A tryptophan on a short helix marked the binding site on the LysM peptidoglycan-binding domain-containing protein from Aedoeadaptatus acetigenes. The binder was an antibody Fv. All structures and outcomes described here were computed, and none was measured experimentally.

Target sequence: MGTTVPKSMETYQVREEYCVKPGDTLWSIASSYANEGDDLRLMIHRMVEANGLKDDCTLKPGETIYVVLEERELRSN

Starting Fv: VH: QVQLQESGPGLVKPSQTLSLTCTVSGGSISDDDYDYSWIRQPPGKGLEWIGVIFPSGAAMYSPSLKSRVSISWDTSKNQFSLKLSSVTPADTAVYYCARTDEELGNFPLAYWGQGTMVTVSS VL: QSALTQPPSVSGTPGQSVTISCAGANNDVVGLNYVSWYQQLPGTAPKLMIYKVSNRPSGIPDRFSGSKSGNTASLTISGLQAEDEADYYCASTDTREGLVFGTGTKLTVL

Backbone model:
């Protein structure tokens, strides 16, 4: 959780496309993108929102979903 | 202050559907900052997470219960509910509803209801 | 079904420190996820004591502390008091199971 970003650093969200594989869960997909210290709950929450997932959050193998990632970049003028 | 309160029948017969409601006061169930969960605890045993519902109304469930469980919300009443089908005596437990906060990370359950005992028996 | 193993019981005398462990069976449970700890007094709902491995919610005494090393998290209670006698559960996430609780530890204050 990026509360300690240096003053010259900014964070922003990017979406990456992911093709669902058999056996995938939102937990496993988020974990495959997570870095040490990332908040898996927050990643899953963002994926649910970005993909408009409804009902039981069922994933269909072969479908493409967005994974929402937080990137850091040095601030520029 | 947010408060959560479980309600529903205390006795359910085998093969029926267990249905519980959690009433949320002091906050909105549709607030994007929070997720709500159901947890159960069989008598004398440990805690078991059942599932979570997100502000959108989408839910995720424990794989062991997924085939029998649904969680849904009614924003007009600021409530969310649990339905567990085809119950057996093994589903006898205290059932809790709980809320996470976005800032706490990785699903810490910051607020709990008092729990309601559900017995599955003929 | 839970992959988080805790000792079934621990005991201590008032004023001692005790440590309760929470061990994941593999890297999918504890290594990437924050751990939380819950205290459950008899007949009551669980109460969040520690989140994000080592943070205390407002109102939790600083004698409760948490840490993690590798695939094992620990709850340490220093200055043990009689009212600390309770069941304690860790929790984290598993890539296949979702949110998981530890097996639970009964703390007895002698």
């Amino acid at each position: 959780m990026g509360t300690t970003v240096p003053k010259s650093m900014e964070t922003y969200q990017v979406r990456e496309e992911y093709c669902v594989k058999p056996g995938d869960t939102l937990w496993s997909i988020a974990s495959s993108y997570a870095n040490e210290g990332d908040d898996l709950r927050l990643m899953i929450h963002r994926m649910v929102e970005a993909n408009g997932l409804k009902d039981d959050c069922t994933l269909k193998p072969g479908e493409t979903i967005y994974v929402v990632l937080e990137e850091r970049e040095l601030r520029s003028n | 202050q947010v408060q959560l309160q479980e309600s529903g029948p205390g006795l359910v017969k085998p093969s029926q559907t267990l249905s519980l409601t959690c009433t949320v006061s002091g906050g909105s169930i549709s607030d994007d900052d929070y997720d709500y969960s159901w947890i159960r605890q069989p008598p004398g045993k440990g805690l078991e997470w059942i599932g979570v519902i997100f502000p959108s109304g989408a839910a995720m469930y424990s794989p062991s219960l997924k085939s029998r469980v649904s969680i849904s919300w009614d924003t007009s009443k600021n409530q969310f509910s649990l339905k567990l089908s085809s119950v057996t005596p093994a589903d006898t437990a205290v059932y809790y509803c709980a809320r996470t906060d976005e800032e706490l990370g990785n699903f810490p359950l910051a607020y709990w209801g008092q729990g309601t005992m559900v017995t599955v028996s003929s | 079904q839970s992959a988080l193993t805790q000792p079934p019981s621990v005991s201590g005398t008032p004023g001692q420190s005790v440590t309760i462990s929470c061990a994941g069976a593999n890297n999918d449970v504890v290594g990437l996820n924050y751990v939380s700890w819950y205290q459950q007094l008899p007949g009551t709902a669980p109460k969040l004591m520690i989140y994000k491995v080592s943070n205390r919610p407002s109102g939790i005494p600083d004698r409760f502390s948490g840490s993690k090393s590798g695939n094992t998290a620990s709850l340490t209670i220093s200055g043990l008091q009689a009212e600390d006698e309770a069941d304690y559960y860790c929790a984290s996430t598993d890539t296949r199971e979702g949110l998981v609780f530890g097996t639970g530890t009964k703390l007895t204050v002698l």

Residues were numbered sequentially along each chain. Antibody residues are labelled HC (heavy chain) or LC (light chain), and unlabelled residues belong to the target. The site comprised Trp27 and its helical neighbours, a second helix bearing Leu40, Arg41, Ile44, His45 and Val48, and acidic loops around Asp39 and Asp55. Each design was made from, and compared with, the best so far, termed the parent sequence.

The first design, HC F107R, replaced a CDR-H3 phenylalanine that lay against Trp27 and Arg41. Predicted binding was weaker. No reliable pose emerged, perhaps because the mutation removed aromatic packing and put a positive charge beside Arg41.

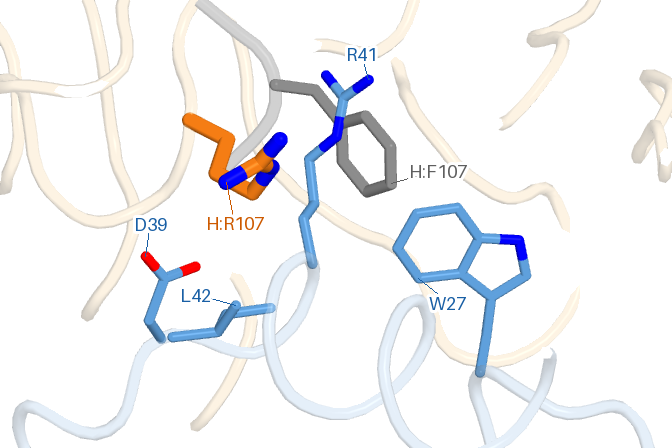
HC F107R with Trp27, Asp39 and Arg41, showing the old side chain in gray, the new one in orange and target residues in blue. The close-ups each come from a single predicted structure, whose polar contacts are dashed; the description keeps to bonds found in a majority of the models.

HC N106I altered the adjacent asparagine, which hydrogen-bonded to Asp39 through its backbone and also to the backbone of Leu40. The mutation was predicted to be highly damaging. The complex could not be modelled with confidence, suggesting a need for the polar amide that isoleucine lacks.

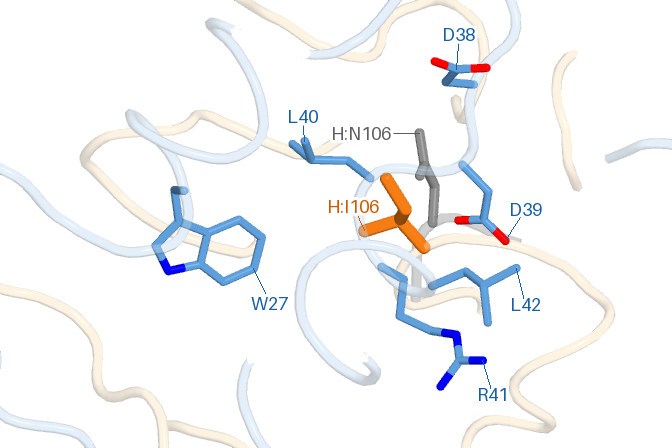
HC N106I overlaid on the parent pose, near Asp39, Leu40 and Arg41.

In CDR-H2, HC F54L changed a ring resting on Ile44, His45 and Val48. This design was superior by the score and became the parent sequence. Leucine retained His45 and Val48. HC Asp33 gained a backbone hydrogen bond to Arg41, while HC Asp32 lost its bond to His45 and HC Met60 left Cys57. The smaller hydrophobic side chain may have let the antibody sit more comfortably against the helix.

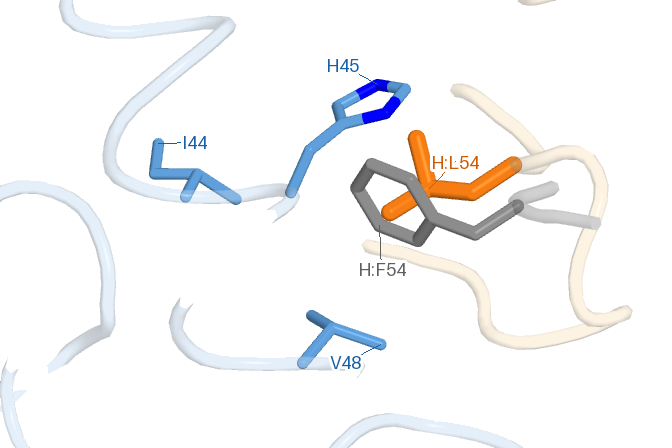
HC F54L with Ile44, His45 and Val48.

HC E102D shortened a CDR-H3 glutamate that only grazed Asp39 and Arg41. It was predicted to be advantageous and was carried forward. The aspartate brushed Arg41 alone, HC Met60 regained Cys57, and HC Asn106 exchanged its hydrogen bond to Leu40 for packing. Withdrawing a negative charge from Asp39 may have helped.

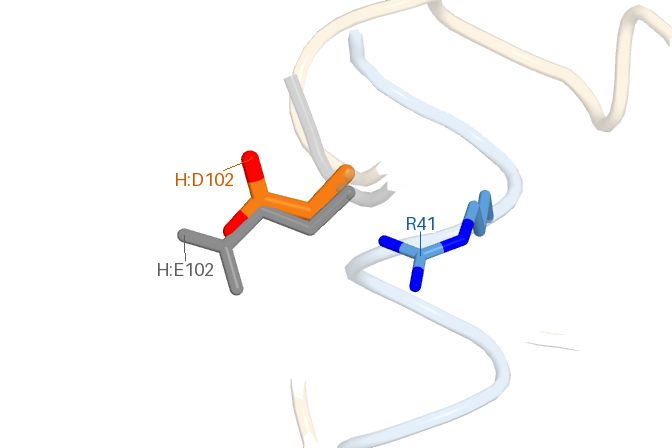
HC E102D with Arg41.

HC S56P replaced a CDR-H2 serine in faint contact with Val48. Predicted binding was much weaker. Proline made the same faint contact, but HC Pro55 lost His45 and HC Lys66 lost Asp56, although new packing appeared on His45 and Ile44. A second consecutive proline possibly constrained the loop unfavourably.

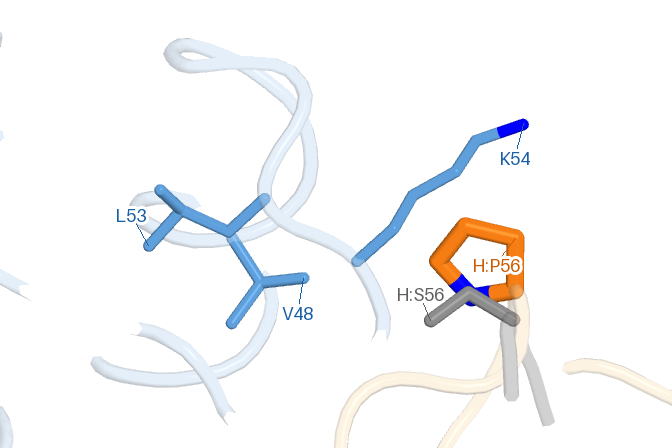
HC S56P with Val48, Leu53 and Lys54.

The next design was HC G105N + LC N33Q + LC Y34F. HC Gly105 had skirted Asp39 and Arg41, LC Asn33 had skirted Ser31 and Leu40, and LC Tyr34 had contacted Gly37 and hydrogen-bonded to its backbone. The combination was far inferior by the score. The new residues lay against Asp39, Glu36 and Leu40, respectively. Loss of the tyrosine hydroxyl was a plausible cause, but was not tested alone.

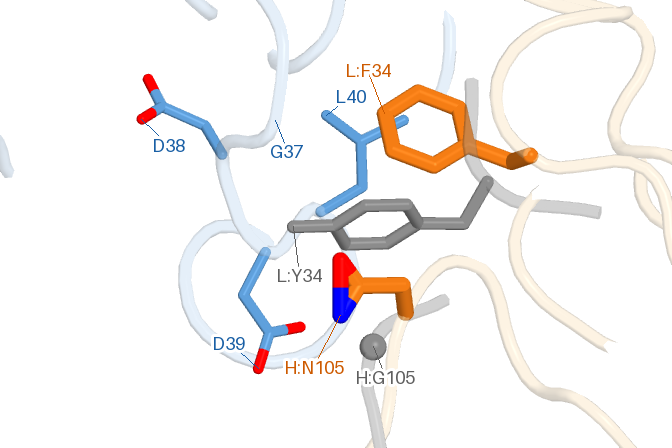
LC Y34F and HC G105N with Gly37, Asp38, Asp39 and Leu40.

HC D35A + HC F107D + LC D94G changed the aspartate that formed a salt bridge with Arg41 and a hydrogen bond with His45, the phenylalanine on Trp27 and Arg41, and an aspartate at the edge of Trp27. Predicted binding fell sharply. No dependable pose remained, and losing either the salt bridge or the ring could have been responsible.

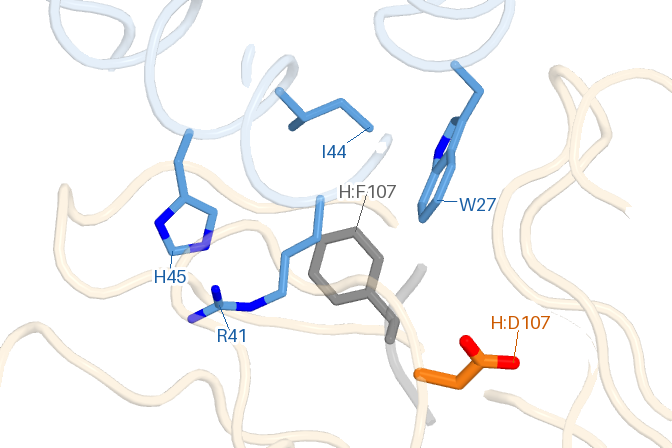
HC F107D overlaid on the parent pose, near Trp27, Arg41, Ile44 and His45.

HC M60I + LC T93S + LC G98F involved three neighbours of Trp27. HC Met60 also reached Leu26, Ile44 and Cys57, LC Thr93 also met Leu40, and LC Gly98 made only glancing contact. The set was predicted to be severely damaging. With no trustworthy pose, the cause was uncertain, though a branched residue in place of flexible methionine, or a ring in place of glycine, may have fitted poorly around the tryptophan.

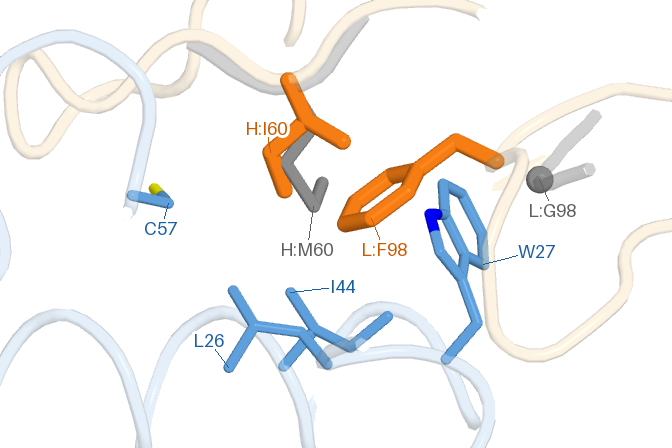
HC M60I and LC G98F overlaid on the parent pose, near Leu26, Trp27, Ile44 and Cys57.

In HC Y34F + HC L54W + LC Y34F, the original residues lay marginally against Arg41, on His45 and Val48, and on Gly37, respectively. By the score, this design was markedly inferior. HC Phe34 made no stable contact, HC Trp54 met Ile44 and His45, and LC Phe34 touched Gly37, Asp38 and Leu40 without the hydrogen bond. HC Asp35 lost its bond to His45, HC Trp49 left Trp27, and HC Met60 left Ile44. The bulky indole may have displaced these contacts, although the mutations were not separated.

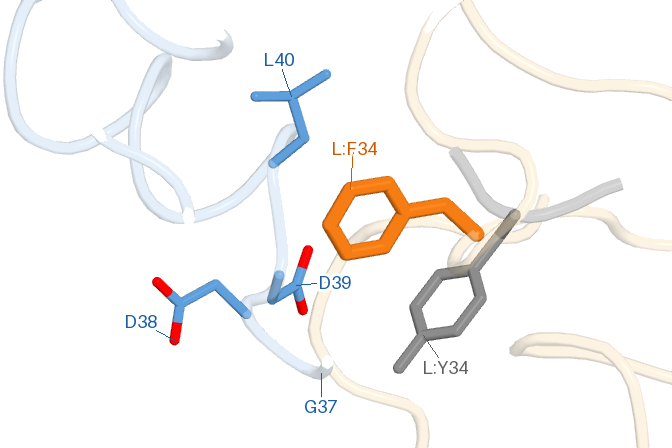
LC Y34F with Gly37, Asp38, Asp39 and Leu40.

HC G105K + LC V29I + LC T93I changed the glycine near Asp39 and Arg41, a valine with no stable target contact, and the threonine on Trp27 and Leu40. Predicted binding was stronger, and all three mutations entered the parent sequence. HC Lys105 lay against Asp39, LC Ile93 rested on Trp27, and LC Ile29 stayed off the target. HC Asn106 recovered hydrogen bonds to Asp39 and Leu40, and LC Tyr34 took up packing on Leu40. A positive charge by the acidic loop and a more hydrophobic partner for Trp27 were both plausible contributors.

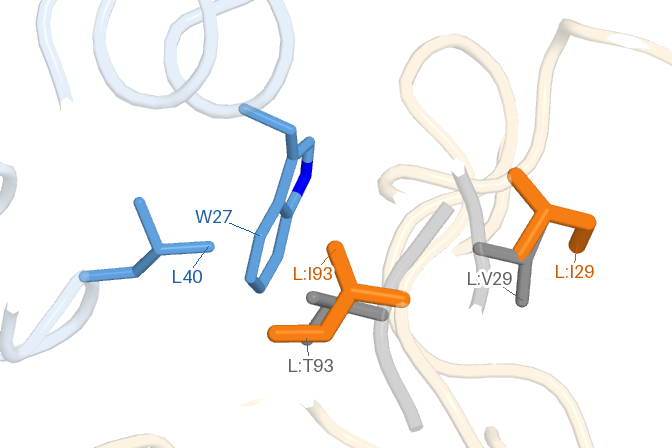
LC T93I and LC V29I with Trp27 and Leu40.

HC D33R reversed the charge of a CDR-H1 residue whose backbone hydrogen-bonded to Arg41. The mutation was predicted to be tolerated, with no clear gain, and was not kept. The bond persisted, as expected of a contact that did not use the side chain.

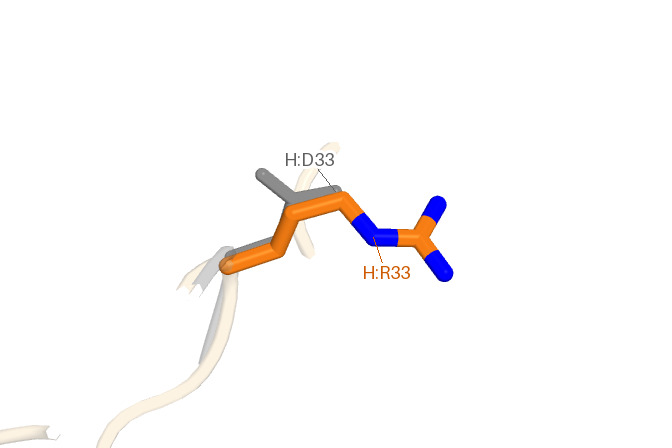
HC D33R, with no target residue close enough to be drawn.

HC A59T + HC L109F + LC P57L changed a CDR-H2 alanine, paired backbone to backbone with Asp55, and two residues lacking stable target contacts. Predicted binding was essentially unchanged, so the parent sequence stood. Threonine kept the pairing and added a hydrogen bond to the Asp55 backbone, while the other two remained off the target. LC Leu99 gained Trp27 and HC Ala58 lost Lys54, so gains and losses may have cancelled.

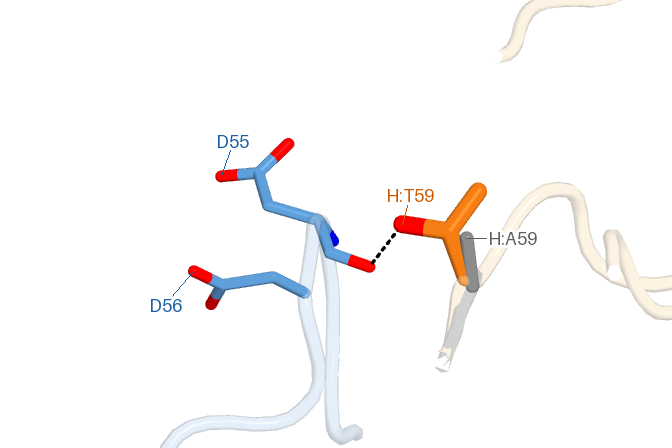
HC A59T with Asp55 and Asp56.

HC L54S replaced the leucine lying on His45 and Val48. The prediction was for much weaker binding. No convincing pose was found, presumably because serine was too small and polar to cover this patch of helix.

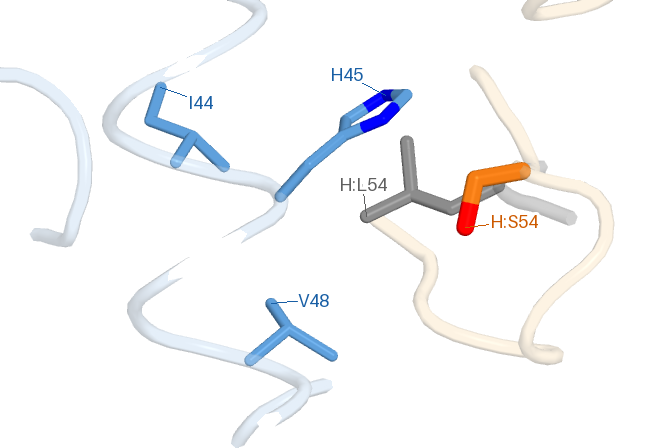
HC L54S overlaid on the parent pose, near Ile44, His45 and Val48.

HC D35W + HC L54S + LC T95I altered the partner of Arg41 and His45, the same leucine, and a CDR-L3 threonine that touched Ser28 and bonded to Thr25 through its backbone. It proved far inferior by the score. The pose was again uncertain. Since HC L54S alone had a similar effect, little could be inferred about the other two mutations.

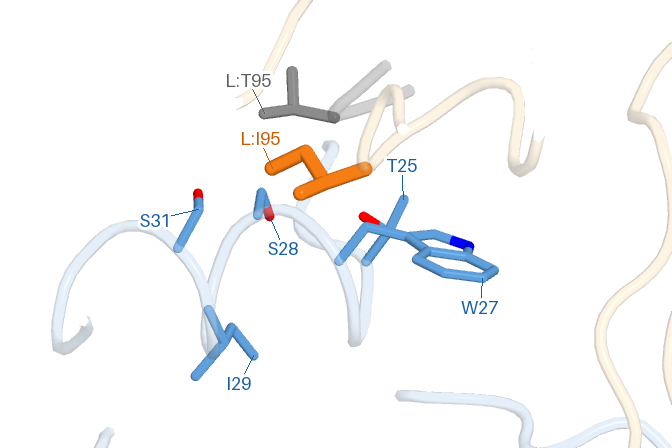
LC T95I overlaid on the parent pose, near Thr25, Trp27 and Ser28.

HC A59Y changed the alanine paired with the Asp55 backbone. This was predicted to be very damaging. The antibody adopted a different pose, with the tyrosine against Gly37, Asp38 and Asp39 and its backbone bonded to Asp38 and Leu40. The original site apparently had room for threonine but not for a large ring.

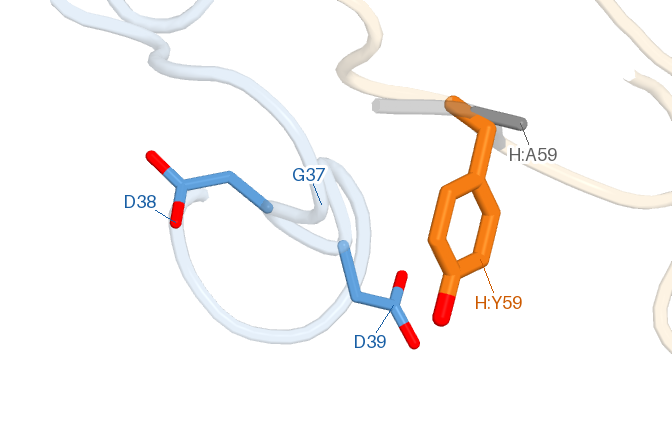
HC A59Y with Gly37, Asp38 and Asp39, with the parent antibody overlaid on the new pose.

HC L54F + HC A59T + HC M60E changed the CDR-H2 contacts with His45 and Val48, with Asp55, and with Leu26, Trp27, Ile44 and Cys57, respectively. Predicted binding was far weaker. No pose could be assigned confidently. Because the first two substituted residues had each appeared in well-defined complexes, a charged glutamate in the hydrophobic cluster was the likeliest cause, although it was not isolated.

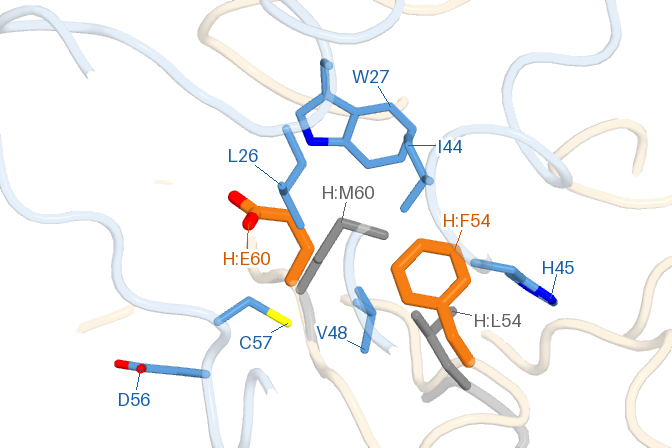
HC M60E and HC L54F overlaid on the parent pose, near Leu26, Trp27, Ile44, His45 and Val48.

The best design overall carried HC F54L + HC E102D + HC G105K + LC V29I + LC T93I. It was far superior to the starting Fv by the score, and its interface was predicted with confidence.

Final Fv: VH: QVQLQESGPGLVKPSQTLSLTCTVSGGSISDDDYDYSWIRQPPGKGLEWIGVILPSGAAMYSPSLKSRVSISWDTSKNQFSLKLSSVTPADTAVYYCARTDDELKNFPLAYWGQGTMVTVSS VL: QSALTQPPSVSGTPGQSVTISCAGANNDIVGLNYVSWYQQLPGTAPKLMIYKVSNRPSGIPDRFSGSKSGNTASLTISGLQAEDEADYYCASIDTREGLVFGTGTKLTVL

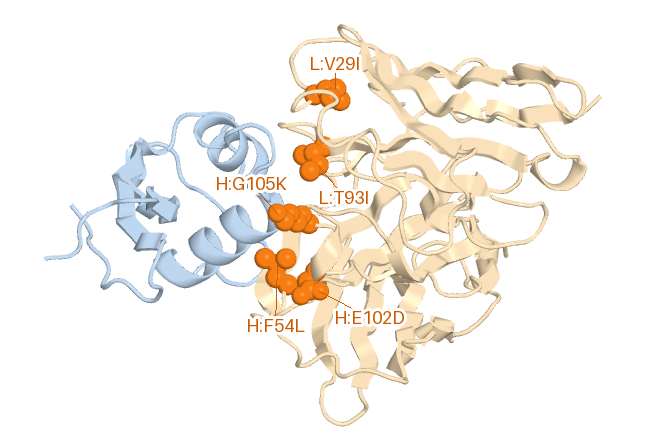
The final complex, with the target in pale blue, the antibody in pale orange and side chains that differ from the start as orange spheres.

Overall, the predictions favored surrounding Trp27 with hydrophobic side chains: HC Trp49, HC Met60, HC Phe107 and LC Ile93. On His45 and Val48, a medium-sized hydrophobic residue at HC 54 was preferred, with leucine ahead of phenylalanine and serine far behind. Polar contacts came from HC Asp35 at Arg41 and His45, HC Asn106 at Asp39 and Leu40, and a small residue at HC 59 pairing with the Asp55 backbone. The shorter acid at HC 102 was favored, as was lysine at HC 105 within a combination, whereas HC 33 accepted either charge.

The predictions argued against charge at HC 107, isoleucine at HC 106, proline at HC 56 and a large ring at HC 59. Replacing HC Asp35, HC Met60 or LC Tyr34, or placing tryptophan at HC 54, also appeared unfavourable, though that evidence came only from combined mutations.